# Tuning a helical minibinder against a DUF1285 protein

The target is a DUF1285 domain-containing protein from Alphaproteobacteria: MGWSGMVGSDSGEVRRVMAAVAEPVQGQELRIDRRGTWFFNGESFTRKELVCLLASRLRRTQSGGYEVLLPNETRPLPVLVADAPFLAVEVFRSGAGESQTLSFRTNVDRIVALDAEHPLYLAEDPELGEPVPYLVVAEGLSARLSRPVYYELAALGEVGQHDGKEVIGIWSNRRFFVLGETA

The starting design is a 63-residue minibinder: DEDEEEEEEEELDQAIDILQGLLDEKLEKFIANGDFTRQEFIEIELILILLKTFREIREAIKR

Predicted starting complex, target first:
Amino acid sequence: MGWSGMVGSDSGEVRRVMAAVAEPVQGQELRIDRRGTWFFNGESFTRKELVCLLASRLRRTQSGGYEVLLPNETRPLPVLVADAPFLAVEVFRSGAGESQTLSFRTNVDRIVALDAEHPLYLAEDPELGEPVPYLVVAEGLSARLSRPVYYELAALGEVGQHDGKEVIGIWSNRRFFVLGETA
Amino acid sequence: DEDEEEEEEEELDQAIDILQGLLDEKLEKFIANGDFTRQEFIEIELILILLKTFREIREAIKR
């Protein structure tokens, strides 16, 4: 077992790969599309560990944009977000009735309980022109509900009243959250 | 204070470890296959940019 075999070979291969891919990158554009997919310079990337690392450092700016916070706060990476930065892809129920707790898993593996601090809200989808539900994940950061999650919630939902209109909603942590209007 | 600074250094070290591990995995794949997909190429470019940035900051903190 030789030291040179492990270090020398790896160093030479790293240099070759760096030379092969180290063409100057003229831009550094990060974008998140309507389905929660990340893009760098126009090409999608899906490696979970990379996506989760970037997502864990994502924040909303005071101007309403998004950026990935780097340790040196003077140079954050701007992110163009088409809709919401996250997508809720799974829902879990614990308990039953009005005291049940619903929790969501996002496409970046954050687990969020539906409660007063992480409410559902309806906002107009600019492409559909109709209200759709979003989950607050953190201040200024929301997840769009995926269609499977939305349908699962709707199947568990109850009819109620909101602003004089009949709605479908769901209980979590003794609060009622609107999923959509029936009328 | 020193507790907040130590936590930030640990988070930075963890991020560097993640990025280095991903790069190592992709280099092993290149050695084995001799090629990358377009998506893998973009991921390597992004990883290298992040590693350079995080390592420069980490070295500045150590000084």
């Amino acid at each position: 077992m030789g030291w040179s075999g492990m270090v020398g070979s790896d160093s030479g291969e790293v240099r070759r790969v760096m030379a092969a891919v180290a063409e100057p990158v003229q831009g550094q554009e990060l974008r998140i599309d309507r389905r929660g997919t990340w893009f760098f310079n126009g090409e999608s990337f899906t490696r979970k560990e990379l996506v989760c690392l970037l997502a864990s450092r994502l924040r909303r700016t005071q101007s309403g944009g998004y950026e990935v916070l780097l340790p040196n706060e003077t140079r954050p990476l701007p992110v163009l977000v088409a809709d919401a930065p996250f997508l809720a892809v799974e829902v879990f129920r614990s308990g039953a009735g009005e005291s049940q707790t619903l929790s969501f898993r996002t496409n970046v593996d954050r687990i969020v309980a539906l409660d007063a601090e992480h409410p559902l809200y309806l906002a107009e989808d600019p492409e559909l022109g109709e209200p759709v539900p979003y989950l607050v994940v953190a201040e200024g950061l929301s997840a769009r509900l995926s269609r499977p999650v939305y349908y699962e919630l709707a199947a568990l939902g109850e009819v109620g009243q909101h602003d004089g209109k009949e709605v479908i909603g769901i209980w979590s942590n003794r609060r009622f959250f609107v999923l959509g209007e029936t009328a | 204070d020193e507790d907040e600074e130590e936590e930030e250094e640990e988070e930075l070290d963890q991020a560097i470890d993640i990025l280095q591990g991903l790069l190592d995995e992709k280099l092993e794949k290149f050695i084995a296959n001799g090629d990358f997909t377009r998506q893998e190429f973009i991921e390597i470019e992004l990883i290298l940019i992040l590693l350079k940035t995080f390592r420069e900051i980490r070295e500045a903190i150590k000084r």

The binder lays two helices across a mixed surface. Target residues Phe40, Phe45, Leu50, Leu53 and Leu54 provide hydrophobic packing, Arg47 and Glu49 add charge, and the loop around Pro71 lies toward one end. All structures and binding outcomes here come from computational prediction, not experiment. Each mutant is made from the current lead and compared with it.

## 1. E56G

In silico, the E56G mutant's affinity is about on par with the starting design's. Binder position 56, in helix 2, makes no lasting target contact as either glutamate or glycine. The pose shifts and binder Gln39 gains a hydrogen bond to target Ser44, without a clear payoff. Glycine usually weakens a helix, but no net penalty shows here. The starting design remains the current lead.

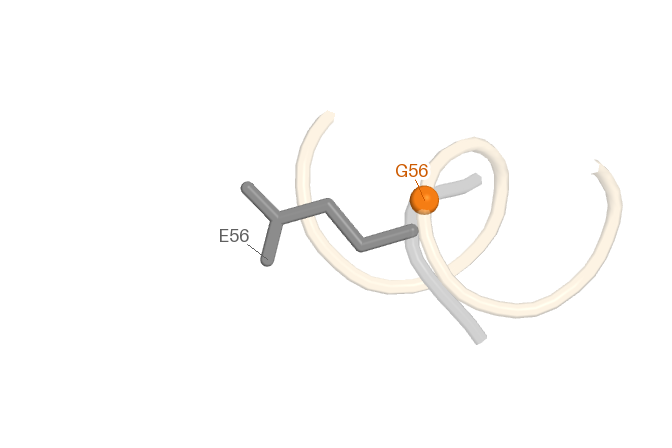
E56G, with no target residue near enough to draw; close-ups show the old side chain in gray, the new one in orange and target residues in blue. These views use one predicted model apiece and draw its polar contacts as dashes; the discussion ignores those that don't recur across predictions.

## 2. A60K

Let's talk about A60K. It is predicted to leave binding essentially unchanged. Ala60, near the end of binder helix 2, has no regular target partner, and the longer lysine only grazes target Asn72. Binder Gln39 again picks up target Ser44, while binder Ile49 loses target Gln28. A flexible side chain at the rim probably buries too little to matter. The substitution is not kept.

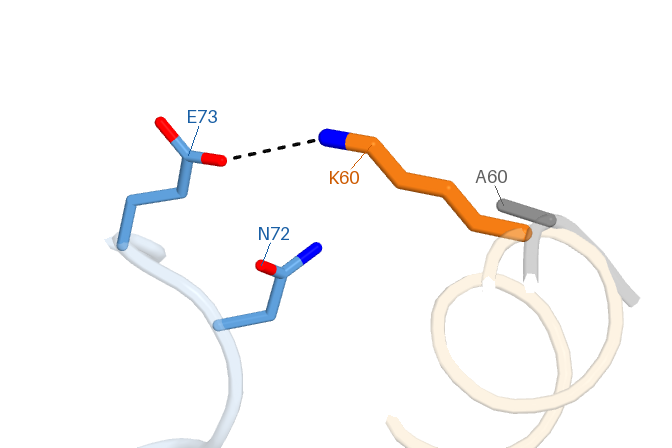
A60K near target Asn72 and Glu73, with the old binder overlaid on the new pose.

## 3. L27F/I42V/I44Y/I49V

Assuming the binder acquires L27F/I42V/I44Y/I49V, the complex is expected to be less stable. In the current lead, binder Leu27 rests on target Val17, and binder Ile44 brushes target Val21. Binder Ile42 and Ile49 both pack against target Phe40.

The mutant has no reliable pose, so its contacts are unknown. The valines may thin the packing on target Phe40, or the new rings may crowd the target helix, but these effects can't be separated. The current lead stays.

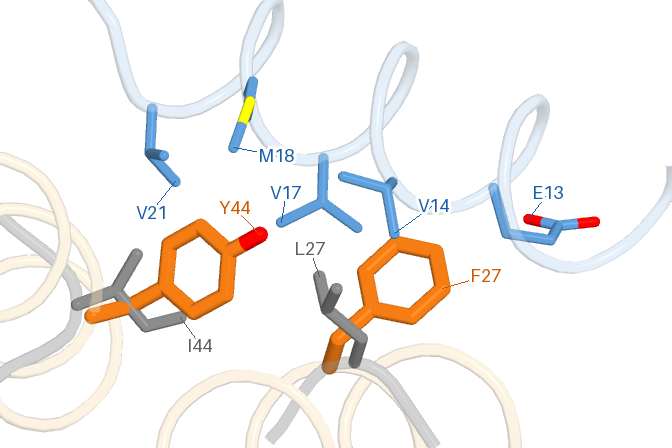
L27F and I44Y, overlaid on the earlier pose, near target Val14, Val17, Met18 and Val21.

## 4. I31N/E43N/I49K/T53L

The computed affinity of I31N/E43N/I49K/T53L falls below the current lead's, and its placement is uncertain. Binder Ile31 and Thr53 had only glancing contacts, with target Glu13 and Leu70 respectively. Binder Glu43 was more involved, lying against target Phe45 and Leu50 and hydrogen bonding to the backbone of Thr46 and Arg47.

Asparagine is shorter and uncharged, so it may not reproduce those bonds. Lys49 would also put a binder charge beside target Phe40. Either could contribute, and the set is dropped.

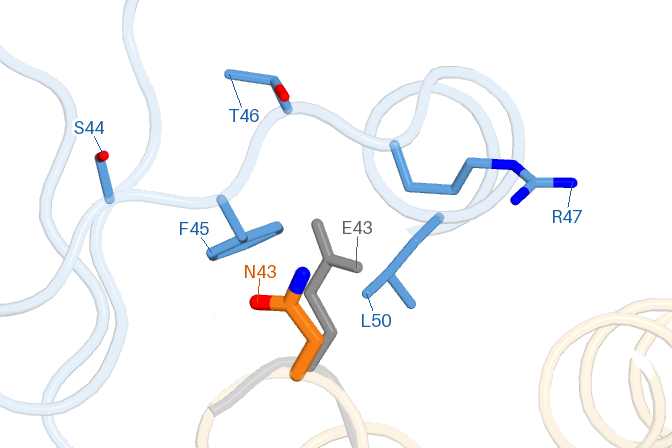
E43N, overlaid on the earlier pose, beside target Phe45, Thr46, Arg47 and Leu50.

## 5. L22R/F30M/L48F/F54S

Next is L22R/F30M/L48F/F54S, which is predicted to hurt binding. Before the change, binder Leu22 sits against target Arg47, Glu49 and Leu50, and binder Phe54 covers target Arg57, Leu70 and Pro71. Binder Phe30 meets target Val17, while binder Leu48 just reaches target Val21.

No trustworthy pose emerges. An arginine at binder position 22 might be repelled by target Arg47, and serine can't supply the nonpolar surface of Phe54. Neither suspect is tested alone, and none of these substitutions is kept.

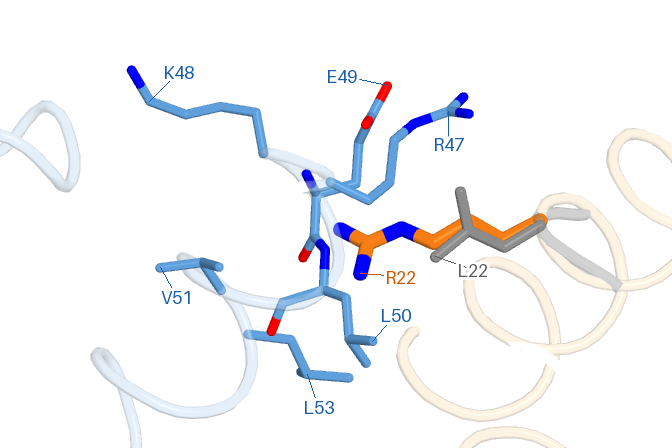
L22R, overlaid on the earlier pose, near target Arg47, Glu49, Leu50 and Leu53.

## 6. L22F/R38K/I42V/L50Y

With L22F/R38K/I42V/L50Y, the modelled complex is less stable, and the binder can't be placed with confidence. In the current lead, binder Arg38 and Ile42 lie against target Glu43, and binder Leu50 packs on target Leu54.

Lysine preserves the charge at binder position 38, and valine removes only one carbon at 42. The bigger changes are the rings at 22 and 50, which may not fit where leucines did. That is only a guess from a combined mutant. The current lead is unchanged.

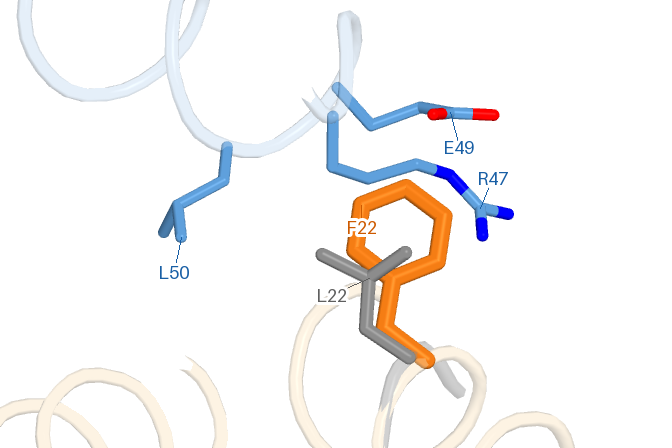
L22F, overlaid on the earlier pose, next to target Arg47, Glu49 and Leu50.

## 7. I18M/F30W/E43R/L50I

In silico, I18M/F30W/E43R/L50I has lower affinity than the current lead, with no dependable pose. Three substitutions stay hydrophobic but change shape, where the binder met target Glu49, Val17 and Leu54 respectively.

E43R reverses a charge. Binder Glu43 accepts hydrogen bonds from the target backbone, a job arginine's side chain can't do, and the new positive charge would sit near target Arg47. This is a plausible cause, though not an isolated one. The set is discarded.

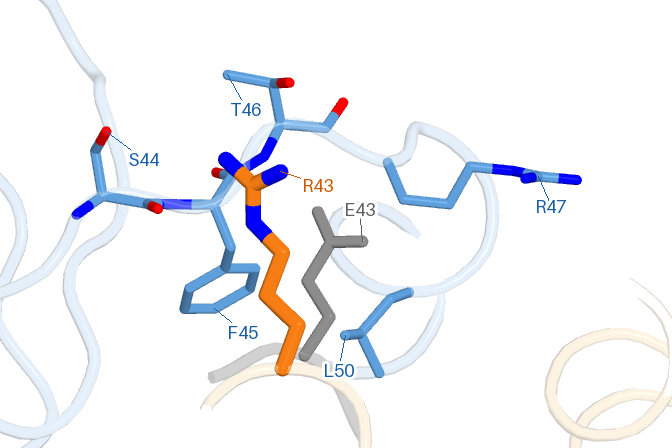
E43R, overlaid on the earlier pose, beside target Phe45, Thr46, Arg47 and Leu50.

## 8. E8M/K26L/R38K/I47A

Let's talk about E8M/K26L/R38K/I47A. It is predicted to help binding a great deal. Binder Glu8 had no stable contact, whereas Met8 packs on target Pro71. Binder Lys26 held a positive charge near target Arg47, and Leu26 replaces that likely repulsion with packing against the same arginine. Binder Lys38 stays on target Glu43, while Ala47 gives up the isoleucine's contact with target Leu50.

The pose also shifts, bringing binder Leu23 onto target Trp3 with both packing and a backbone hydrogen bond. There are apparent costs: binder Leu22 loses target Glu49, binder Glu25 moves near that like charge, and binder Ile49 leaves target Gln28. Less repulsion and new hydrophobic contact could explain the gain, but the credit belongs to the set. This mutant becomes the current lead.

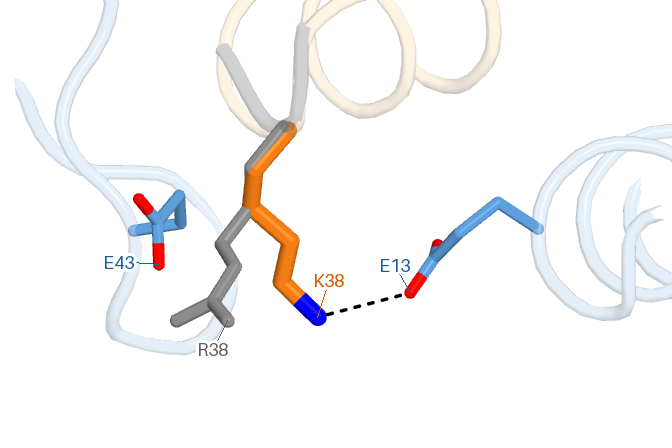
R38K near target Glu13 and Glu43, with the old binder overlaid on the new pose.

## 9. I31A

Assuming the binder acquires I31A, the complex is expected to be more stable. In this pose, neither isoleucine nor alanine at position 31 of binder helix 1 touches the target consistently, so contacts don't explain the result. Alanine's preference for helices could play a part. I31A is carried forward in the current lead.

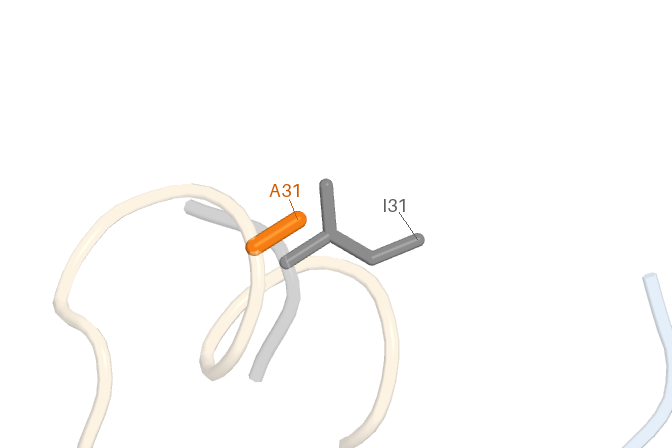
I31A, with no target residue close enough to be shown.

## 10. E43S

The E43S mutant's computed affinity drops far below the current lead's. By now, binder Glu43 forms a salt bridge with target Arg47, bonds to the backbone of Thr46 and Arg47, and packs among Phe45, Arg47 and Leu50. Serine loses the polar bonds and hardly reaches those side chains.

The disruption spreads: binder Gln39 loses target Phe45 and Thr46, and binder Leu50 loses target Leu54. New contacts with target Gly2, Val14 and Ser44 don't make up for it. This single substitution suggests that glutamate's reach and charge anchor helix 2, consistent with the mutants carrying asparagine or arginine here. Glu43 stays.

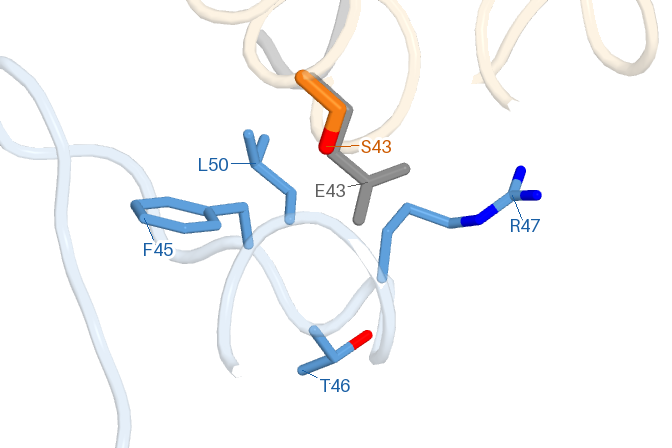
E43S beside target Phe45, Thr46, Arg47 and Leu50.

## 11. L23F/F30N/F54L/I61F

Now take L23F/F30N/F54L/I61F. It is predicted to hurt binding severely, and no convincing pose is found. All four binder positions were making contact: Leu23 with target Trp3, Phe30 with Met6, Phe54 with Leu70 and Pro71, and Ile61 with Asn72.

Asparagine makes a hydrophobic contact polar, leucine offers proline no aromatic face, and the new phenylalanines add bulk. The damage could come from either end of the interface. The current lead is retained.

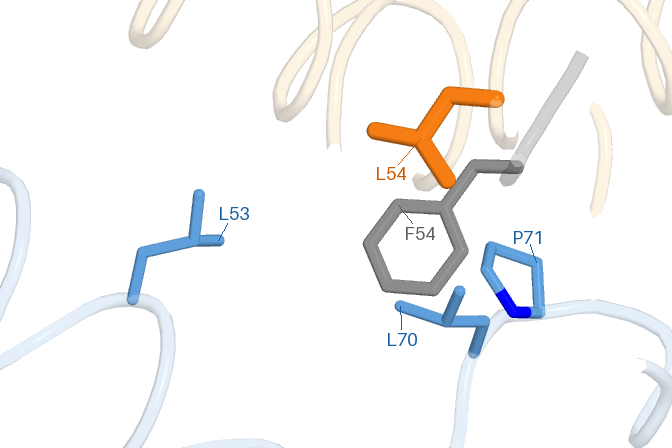
F54L near target Leu53, Leu70 and Pro71.

## 12. I18H

With I18H, the modelled complex is much less stable. Binder Ile18, in helix 1, packs against target Glu49, but histidine keeps no consistent contact. Binder Leu26 also comes off target Arg47, and binder Leu46 off target Leu50.

A nearby glutamate might seem to invite histidine, yet no pairing forms. Isoleucine's shape probably helps seat the helix, which would explain the losses farther away. The substitution is rejected.

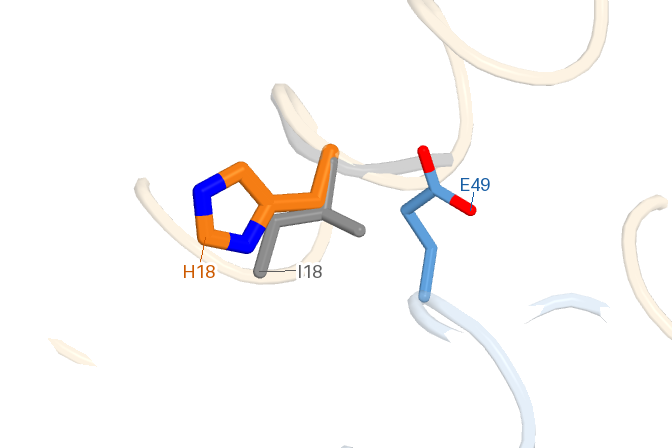
I18H next to target Glu49.

## 13. L22V

In silico, L22V improves affinity over the current lead. Binder Leu22 packs on target Arg47 and Leu50. Valine keeps both and adds Glu49, although binder Leu46 loses its contact with target Leu50.

A shorter side chain may let helix 1 settle more snugly here. That would fit the poorer predictions with arginine and phenylalanine at this position, though those came with other substitutions. The Val22 mutant becomes the current lead.

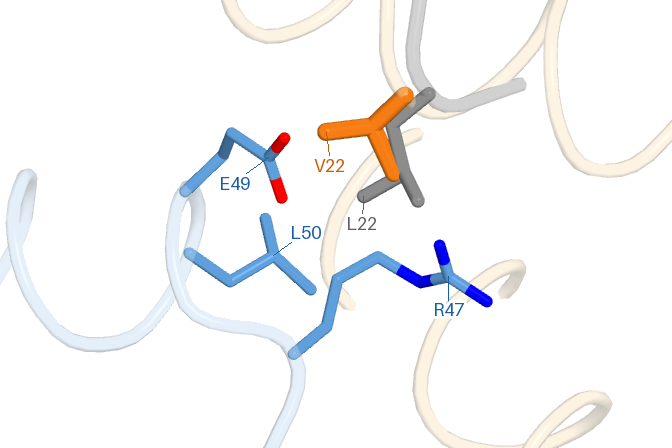
L22V against target Arg47, Glu49 and Leu50.

## 14. E56G

Let's talk about E56G on this newer background. It makes no appreciable difference to predicted binding. As before, neither residue at binder position 56 holds a target contact, so this side chain appears to contribute little. The current lead keeps Glu56.

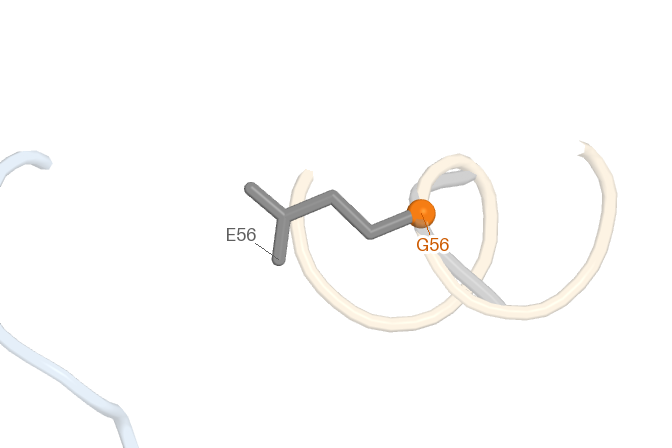
E56G, with no target residue within drawing range.

## 15. Q39S

Assuming the binder acquires Q39S, the complex is expected to be about as stable as before. Binder Gln39, early in helix 2, packs on target Phe45 and hydrogen bonds to Thr46. Serine instead bonds to the backbone of target Ser44. Meanwhile, binder Leu46 regains target Leu50, and binder Val22 loses target Glu49 and Leu50. The gains and losses seem to cancel, and Gln39 is kept.

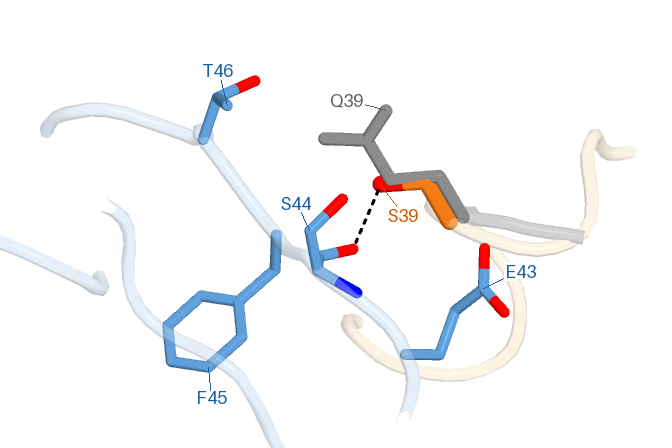
Q39S near target Glu43, Ser44, Phe45 and Thr46.

## The final design and what the target wants

The best design is mutant 13, which carries E8M/L22V/K26L/I31A/R38K/I47A. It has a confidently modelled interface and is predicted to bind far better than the start.

Its sequence is: DEDEEEEMEEELDQAIDILQGVLDELLEKFAANGDFTKQEFIEIELALILLKTFREIREAIKR

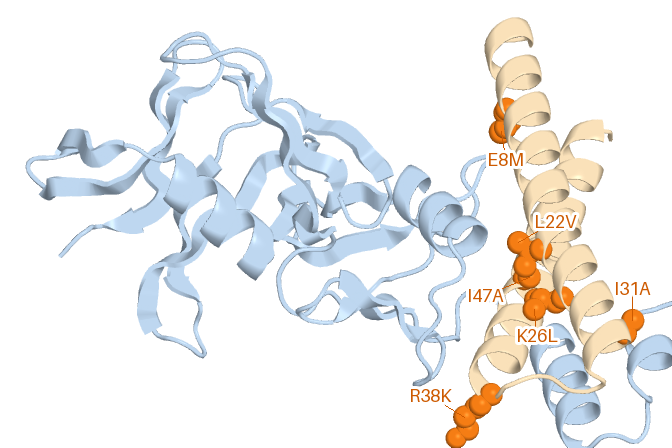
The whole final complex, with the target in pale blue, the binder in pale orange and side chains that differ from the start as orange spheres.

The predictions most clearly favor specific side chains around target Arg47, Glu49 and Leu50. The binder wants glutamate at 43 for the salt bridge and backbone bonds, isoleucine at 18, and compact valine at 22. Leucine at 26 and methionine at 8, the latter reaching target Pro71, look useful but were tested only within a set.

The modelled interface also relies on broad hydrophobic coverage, though these positions weren't tested singly. Binder Leu23, Leu27, Phe30 and Phe36 cover the patch formed by target Trp3, Met6 and Val7. Binder Ile42, Leu46 and Ile49 meet target Phe40, and binder Phe54 lies on target Leu70 and Pro71. Salt bridges join binder Glu11, Glu25, Lys38 and Glu45 to target Arg57, Arg47, Glu43 and Arg16 respectively. Alanine is favored at binder position 31, while 39, 56 and 60 tolerate the substitutions tried.

The predictions argue against shortening binder Glu43 or putting histidine at 18. More tentatively, they disfavor positive charge near target Arg47, bulk at binder position 22, and polar replacements for the binder's hydrophobic contacts.